Substitutions in a nanobody against a DUF2188 domain-containing protein

Target, a DUF2188 domain-containing protein from Pseudomonadota: MARAQYFVVHHQGQWKISFDGKHYGPYDTQKAAIKVAVETAHTSGKNGHDAQVLVQGTDSKFRTEWTYGNDPYPPKG

Starting nanobody (VHH): QVQLVESGGGLVQVGGSLRLSCVVSGSTFNSYNMGWYRQAPGKRREMVADIKIMGDTEYAGSVKGRFTISRDNAKKTSYLQMNNVKPEDTGVYYCRLLTDGDYWGQGTQVTVSS

The predicted pose of the binder on its target:
């Protein structure tokens, strides 16, 4: 089972999703980026990957936001 | 303003094919997931297919193997290729662009006749 990590980052003044060395976006808000990342990770998890979404905090450290198989889909608020 | 316009609907015979298009304006199209949904009279709107920003796809079980979703980021267009259509495919087909507020098209009618 391949691991798939979707990082929601603040990059060059904008919210983006980082995956496999590429940035996707930009998004107007962190919430918008998280929503897209969770939707994408959910499909990846259904396809057999160990999928999770991580979000960059104000300390620039990442926190796990959503993990396929551990958190509900669609996510609760 | 973000606008989604569906086209390509119409009358199609059982077993036939039809290609739906959804043209999106006013957004950064390639940053968002795209989907096709349908609604038959008296039923809830249901997911038919979606395509993620990285190209992964999902299909409703009832259309898997018969329908294909695709996207052309240069044309800001999503396509739904409908093959081997059945009477239960009749309904209004809506495209969806997932943003902070979710955007939907106006719908295009597909009617499958025998």
């Amino acid at each position: 089972m391949a691991r798939a990590q979707y990082f929601v980052v603040h990059h060059q003044g904008q919210w983006k999703i980082s995956f496999d060395g590429k940035h996707y976006g930009p998004y107007d808000t962190q919430k918008a980026a998280i929503k897209v990342a969770v939707e994408t990770a959910h499909t990846s998890g259904k396809n057999g990957h160990d999928a999770q979404v991580l979000v960059q905090g104000t300390d620039s450290k990442f926190r796990t936001e959503w993990t396929y198989g551990n958190d509900p889909y669609p996510p609760k608020g | 303003q973000v606008q989604l316009v569906e086209s390509g609907g119409g009358l199609v015979q059982v077993g036939g094919s039809l290609r739906l298009s959804c043209v999106v304006s006013g957004s950064t199209f390639n940053s968002y997931n795209m989907g096709w949904y349908r609604q038959a009279p008296g039923k809830r709107r249901e997911m038919v297919a979606d395509i993620k920003i990285m190209g992964d796809t999902e299909y409703a079980g009832s259309v898997k193997g018969r329908f294909t979703i695709s996207r052309d980021n240069a044309k800001k267009t999503s396509y739904l290729q409908m093959n081997n259509v059945k009477p239960e495919d009749t309904g209004v087909y809506y495209c969806r662009l997932l943003t902070d507020g979710d955007y939907w098209g106006q719908g295009t009618q597909v009617t499958v006749s025998s």

Residues are numbered sequentially along each chain, not by an antibody scheme. The site on the target combines a helical face (A32, K35, V36, E39, T40, T43, S44, K46, N47), strand residues (Y6, I17, F19, Y24) and a loop from G25 to D28. At the start, the binder's CDR1 lies along that loop and reaches the helix, CDR2 spans the strands and the helix, and CDR3 meets the helix around K35 and E39. All structures here are predictions, and every verdict on binding is computed from them rather than measured.

Trial 1. M34L and T99R are made together. The binder's M34, in CDR1, has no persistent target contact, and T99, in CDR3, only grazes the target's K35. The pair is predicted to be beneficial and becomes the working design. L34 stays out of contact, R99 brushes the target's Y27, D28, A32, K35 and V36, and the binder's L98 now packs against V36, although its D100 sits near the like-charged D28. Arginine's longer reach may help, but this trial cannot divide the credit.

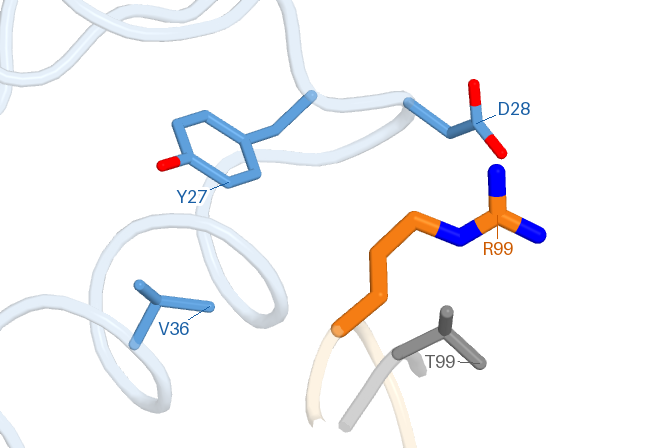
T99R beside the target's Y27, D28 and V36, with the old side chain in gray, the new one in orange and target residues in blue. Dashes in these pictures mark polar contacts in a single prediction; the description keeps to bonds found in a majority of the models.

Trial 2. N33S shortens a CDR1 residue that hydrogen-bonds to the target's E39, T40 and the backbone of V36. The modelled interaction gets weaker, and the substitution is dropped. No reliable pose emerges, so the new contacts are unknown. Serine is polar too, but is probably too short to bridge the same partners.

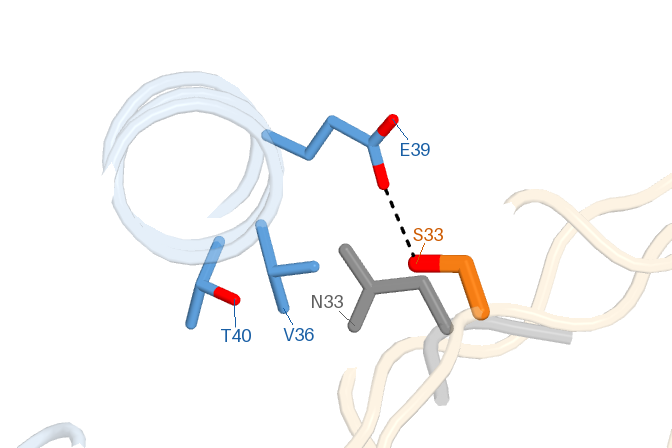
N33S with the target's V36, E39 and T40.

Trial 3. D100E lengthens the CDR3 acid that lies close to the target's D28. This is predicted to be neutral, and D100 stays. E100 packs on the target's A32 and makes a backbone hydrogen bond to K35, without the close approach to D28. That pairing of like charges apparently costs little.

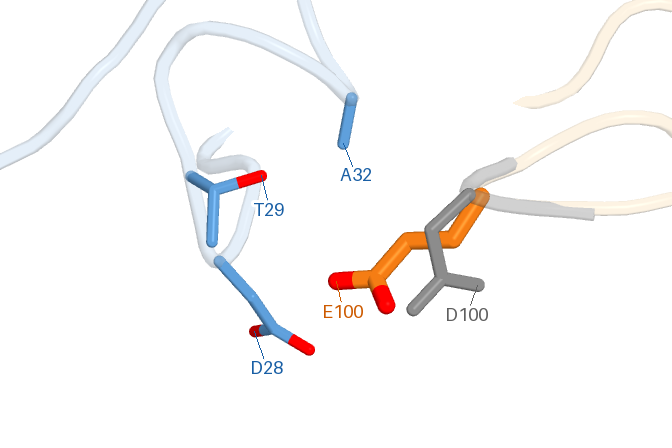
D100E with the target's D28, T29 and A32.

Trial 4. I53L moves the branch point of a CDR2 side chain that packs on the target's Y24 and V36. The change is predicted to be tolerated but brings no advantage, so I53 is retained. L53 keeps Y24 and loses V36, which suggests that this hydrophobic contact allows some freedom of shape.

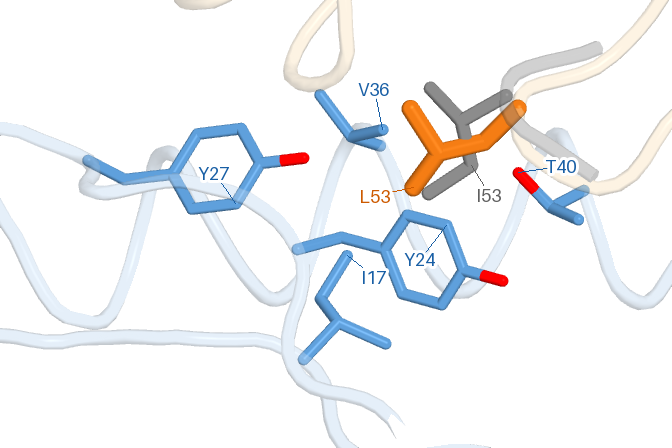
I53L with the target's I17, Y24, Y27, V36 and T40.

Trial 5. K52L replaces a CDR2 lysine that lies across the target's E39, T40 and T43 and hydrogen-bonds to T43. The result is a predicted loss, and K52 stays. L52 still packs on both threonines, but loses E39 and the hydrogen bond. The binder's N33 and E58 also lose their bonds to the V36 backbone and T43, respectively, despite some added packing elsewhere. This polar stretch of helix likely suits lysine because it offers an amine as well as a long aliphatic stem.

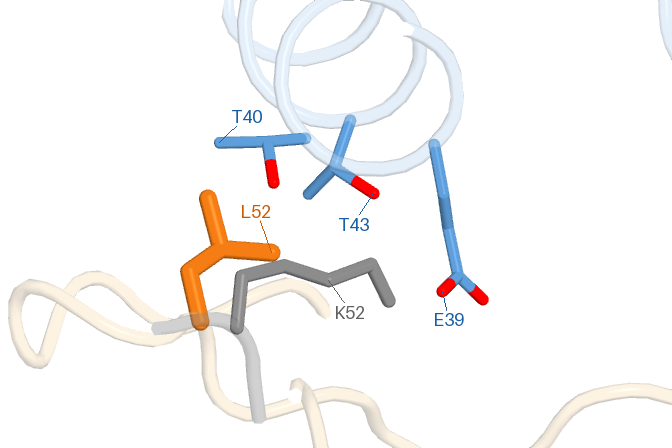
K52L with the target's E39, T40 and T43.

Trial 6. D56A and R99K are combined. The binder's D56, in CDR2, skims the target's Y6, T43, S44 and N47, while R99 lightly touches the loop and the start of the helix. Predicted binding is essentially unchanged, and neither is kept. A56 grazes T43 and N47, K99 forms a salt bridge with the target's D28, and the binder's Y32 packs on Y27. Unless the effects cancel, position 56 contributes little and lysine can stand in for arginine.

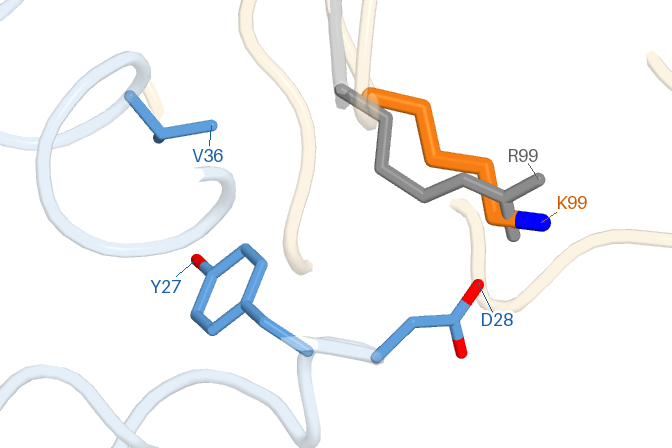
R99K with the target's Y27, D28 and V36.

Trial 7. L98N puts an amide in place of the CDR3 leucine that packs against the target's K35, V36 and E39. It is predicted to be deleterious and is set aside. N98 packs on E39 and hydrogen-bonds to it but gives up K35 and V36, the latter now contacted by the binder's R99. The new bond probably cannot repay the lost nonpolar cover of the valine and the lysine's stem.

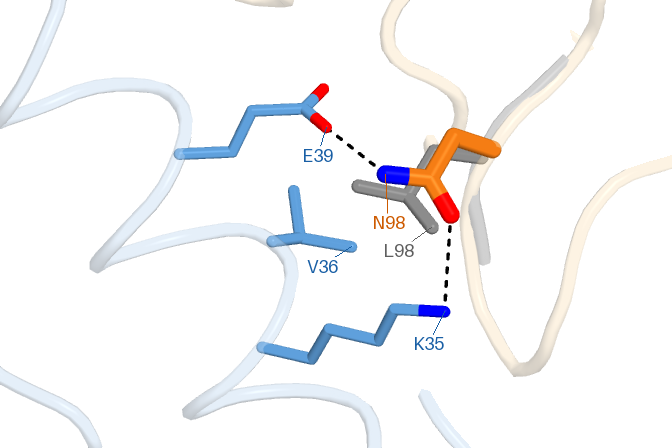
L98N with the target's K35, V36 and E39.

Trial 8. I53P and R99F alter the CDR2 residue resting on the target's Y24 and V36 and the CDR3 residue brushing its loop and helix. A large predicted loss follows, and both are discarded. The complex has no dependable pose. Proline may distort CDR2, or phenylalanine may fit poorly where a flexible cation sat; either or both could be responsible.

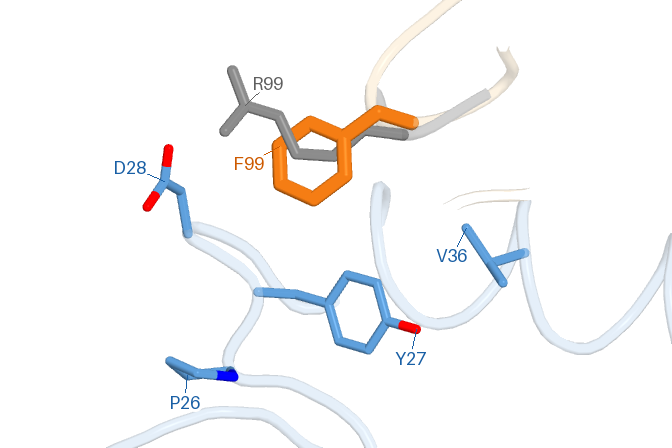
R99F with the target's P26, Y27, D28 and V36.

Trial 9. N33R brings a long, positive side chain to the position that hydrogen-bonds with the target's V36 backbone, E39 and T40. The modelled interaction gets much weaker, so N33 remains. No trustworthy placement is found. Although arginine could in principle pair with E39, it is likely too large here, and the binder's K52 and R96 already surround that glutamate.

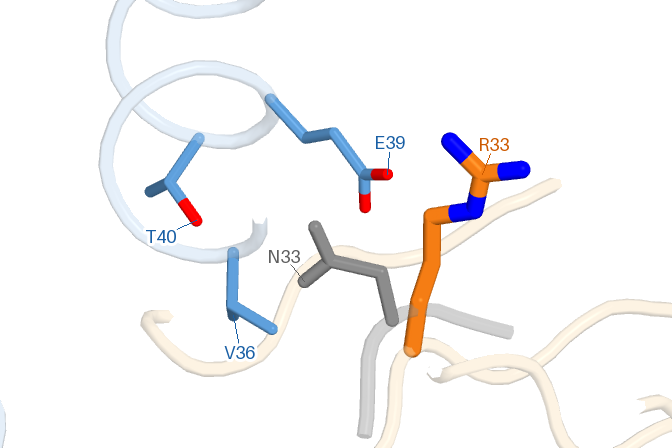
N33R with the target's V36, E39 and T40.

Trial 10. G101A adds a methyl group to a CDR3 residue that only just reaches the target's K35. The predicted effect is neutral, and G101 is kept. A101 touches K35 just as lightly, and the binder's D100 is no longer close to D28. As in trial 3, easing that charge pairing brings no evident benefit.

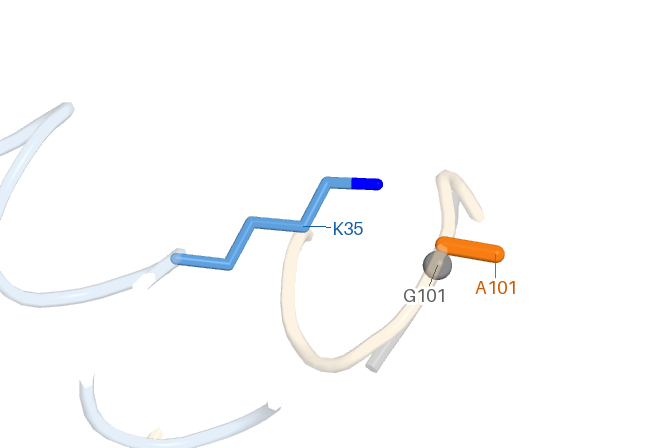
G101A with the target's K35.

Trial 11. N33L and K52F place hydrophobic side chains at binder positions that together contact the target's V36, E39, T40 and T43. The combination is predicted to be severely damaging and is not carried forward. With no credible pose, the cause can only be inferred: both side chains lose the ability to hydrogen-bond to the helix, and the ring may add crowding.

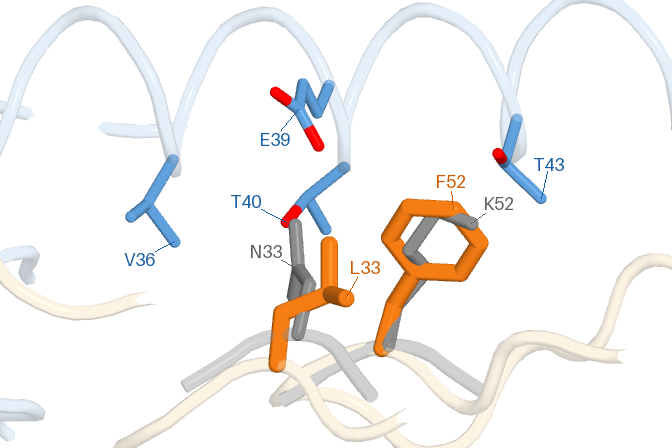
K52F and N33L with the target's V36, E39, T40 and T43.

Trial 12. N33L is now paired with D56L, replacing the asparagine bonded to the target's helix and the aspartate that skims Y6, T43, S44 and N47. This is predicted to be deleterious, and the working design stands. L33 packs on V36 and E39 without hydrogen bonds, and L56 packs on T43 and S44. Elsewhere, the binder's Y32 and I53 pick up the target's Y27 and I17, but S31 loses its packing on Y27 and R96 comes near the like-charged K35. Given trials 2 and 9, losing N33 is the likelier cause, though D56L is not tested alone.

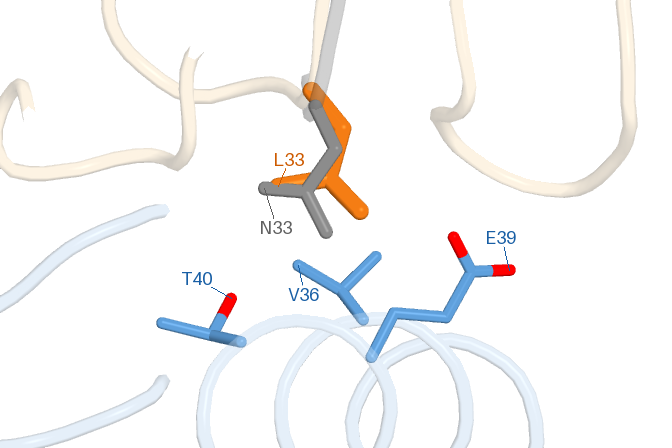
N33L with the target's V36, E39 and T40.

Trial 13. S31Y enlarges a CDR1 residue that packs on the target's G25 and Y27 and makes a backbone hydrogen bond to Y27. The modelled interaction holds about level, and the tyrosine is not adopted. Y31 packs on Y24 and G25 and preserves the backbone bond. There seems to be room for a ring, but it only trades one packing partner for another.

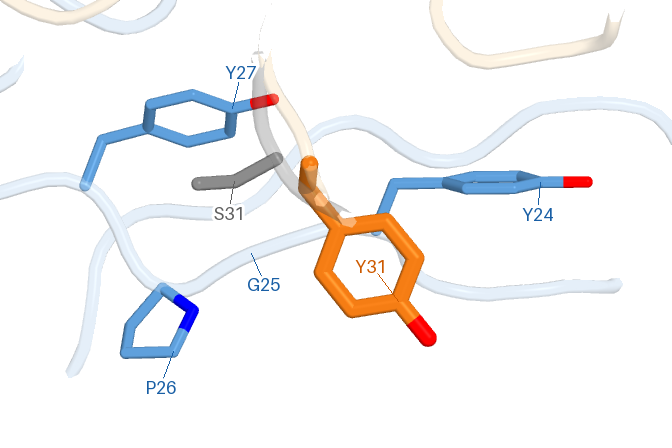
S31Y with the target's Y24, G25, P26 and Y27.

Trial 14. S31D puts a carboxylate at the same position, against the target's G25 and Y27. It is predicted to be advantageous and joins the working design. D31 packs on Y24, keeps the backbone bond to Y27 and hydrogen-bonds to the backbone of G25. The binder's F29 and D100 gain packing on P26 and D28, and T57 gains a backbone bond to N47, while N33 loses its bond to V36. Since tyrosine also reached Y24 without benefit, the gain plausibly comes from a short acceptor engaging the loop backbone, along with these wider adjustments.

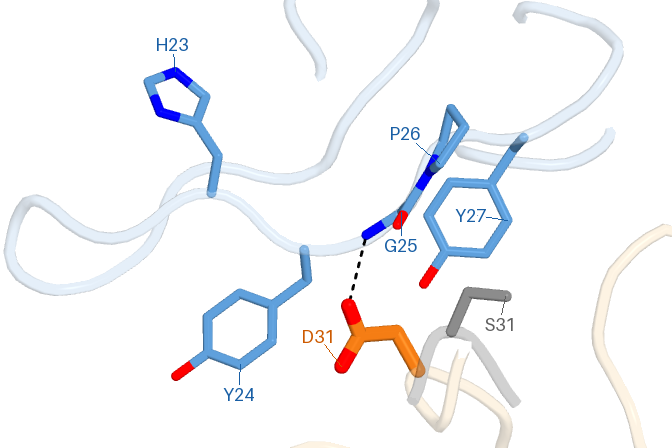
S31D with the target's H23, Y24, G25, P26 and Y27.

Trial 15. R99T restores the original threonine where the binder's arginine now packs on the target's Y27. The modelled interaction weakens, so R99 stays. T99 merely brushes Y27, A32 and V36. The binder's F29 loses P26, although N33 regains the V36 backbone and D100 packs on Y27. With L34 unchanged, this isolates a contribution from arginine, probably through its reach to the loop.

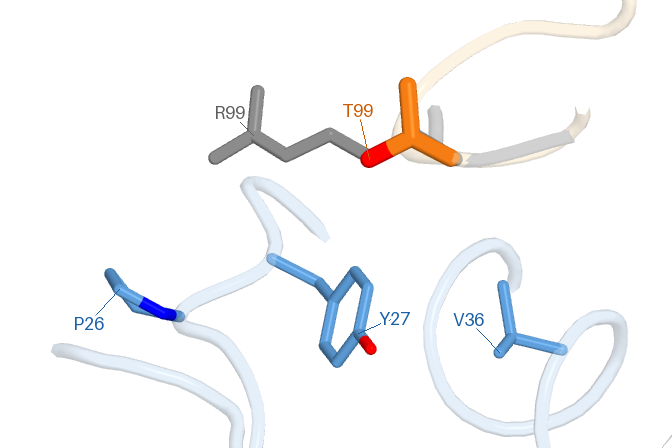
R99T with the target's P26, Y27 and V36.

Trial 16. F29N exchanges a CDR1 ring that packs on the target's G25 and P26 for a small amide. The outcome is a predicted gain, and N29 enters the working design. It hydrogen-bonds to the backbone of G25. Glycine leaves its main chain accessible, so a polar partner may suit this spot better than a hydrophobic ring.

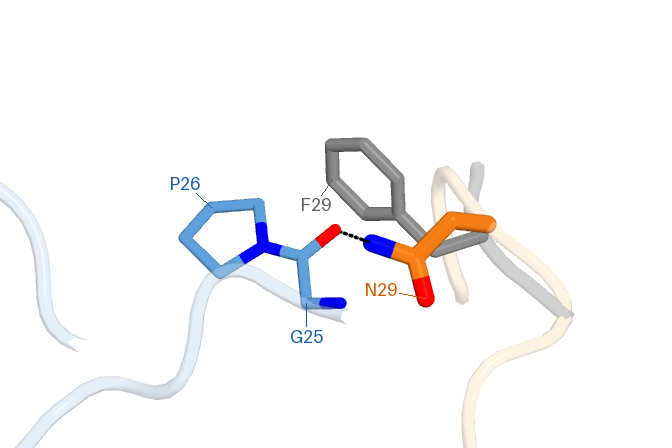
F29N with the target's G25 and P26.

The best design overall carries F29N, S31D, M34L and T99R. Its interface is modelled with confidence, and it is predicted to bind far better than the start.

Final nanobody: QVQLVESGGGLVQVGGSLRLSCVVSGSTNNDYNLGWYRQAPGKRREMVADIKIMGDTEYAGSVKGRFTISRDNAKKTSYLQMNNVKPEDTGVYYCRLLRDGDYWGQGTQVTVSS

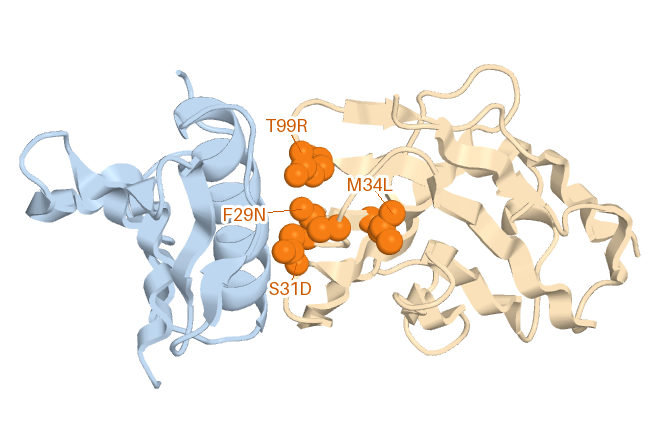
The whole final complex, with the target in pale blue, the binder in pale orange and side chains that differ from the start as orange spheres.

Along the target's loop, the predictions favor short polar side chains at binder positions 29 and 31, both bonding to the G25 backbone. They also favor a long cation at 99, where the final arginine packs on Y27 and bonds to the P26 backbone. On the helix, they favor asparagine at 33 for E39 and T40, lysine at 52 for E39 through T43, and leucine at 98 over K35, V36 and E39. Position 53 accepts either isoleucine or leucine against Y24.

The binder's M54 packs on the target's Y6, F19 and Y24, and its E58, R96 and D102 form salt bridges with K46, E39 and K35, respectively. These persist from start to finish but are never varied, so their importance is untested. Small changes at 100 and 101 matter little, and M34L is never assessed alone.

The predictions argue against shrinking or enlarging N33, replacing the polar groups at 33 and 52 with hydrophobic ones, swapping L98 for an amide, shortening R99 to threonine, or combining proline at 53 with phenylalanine at 99.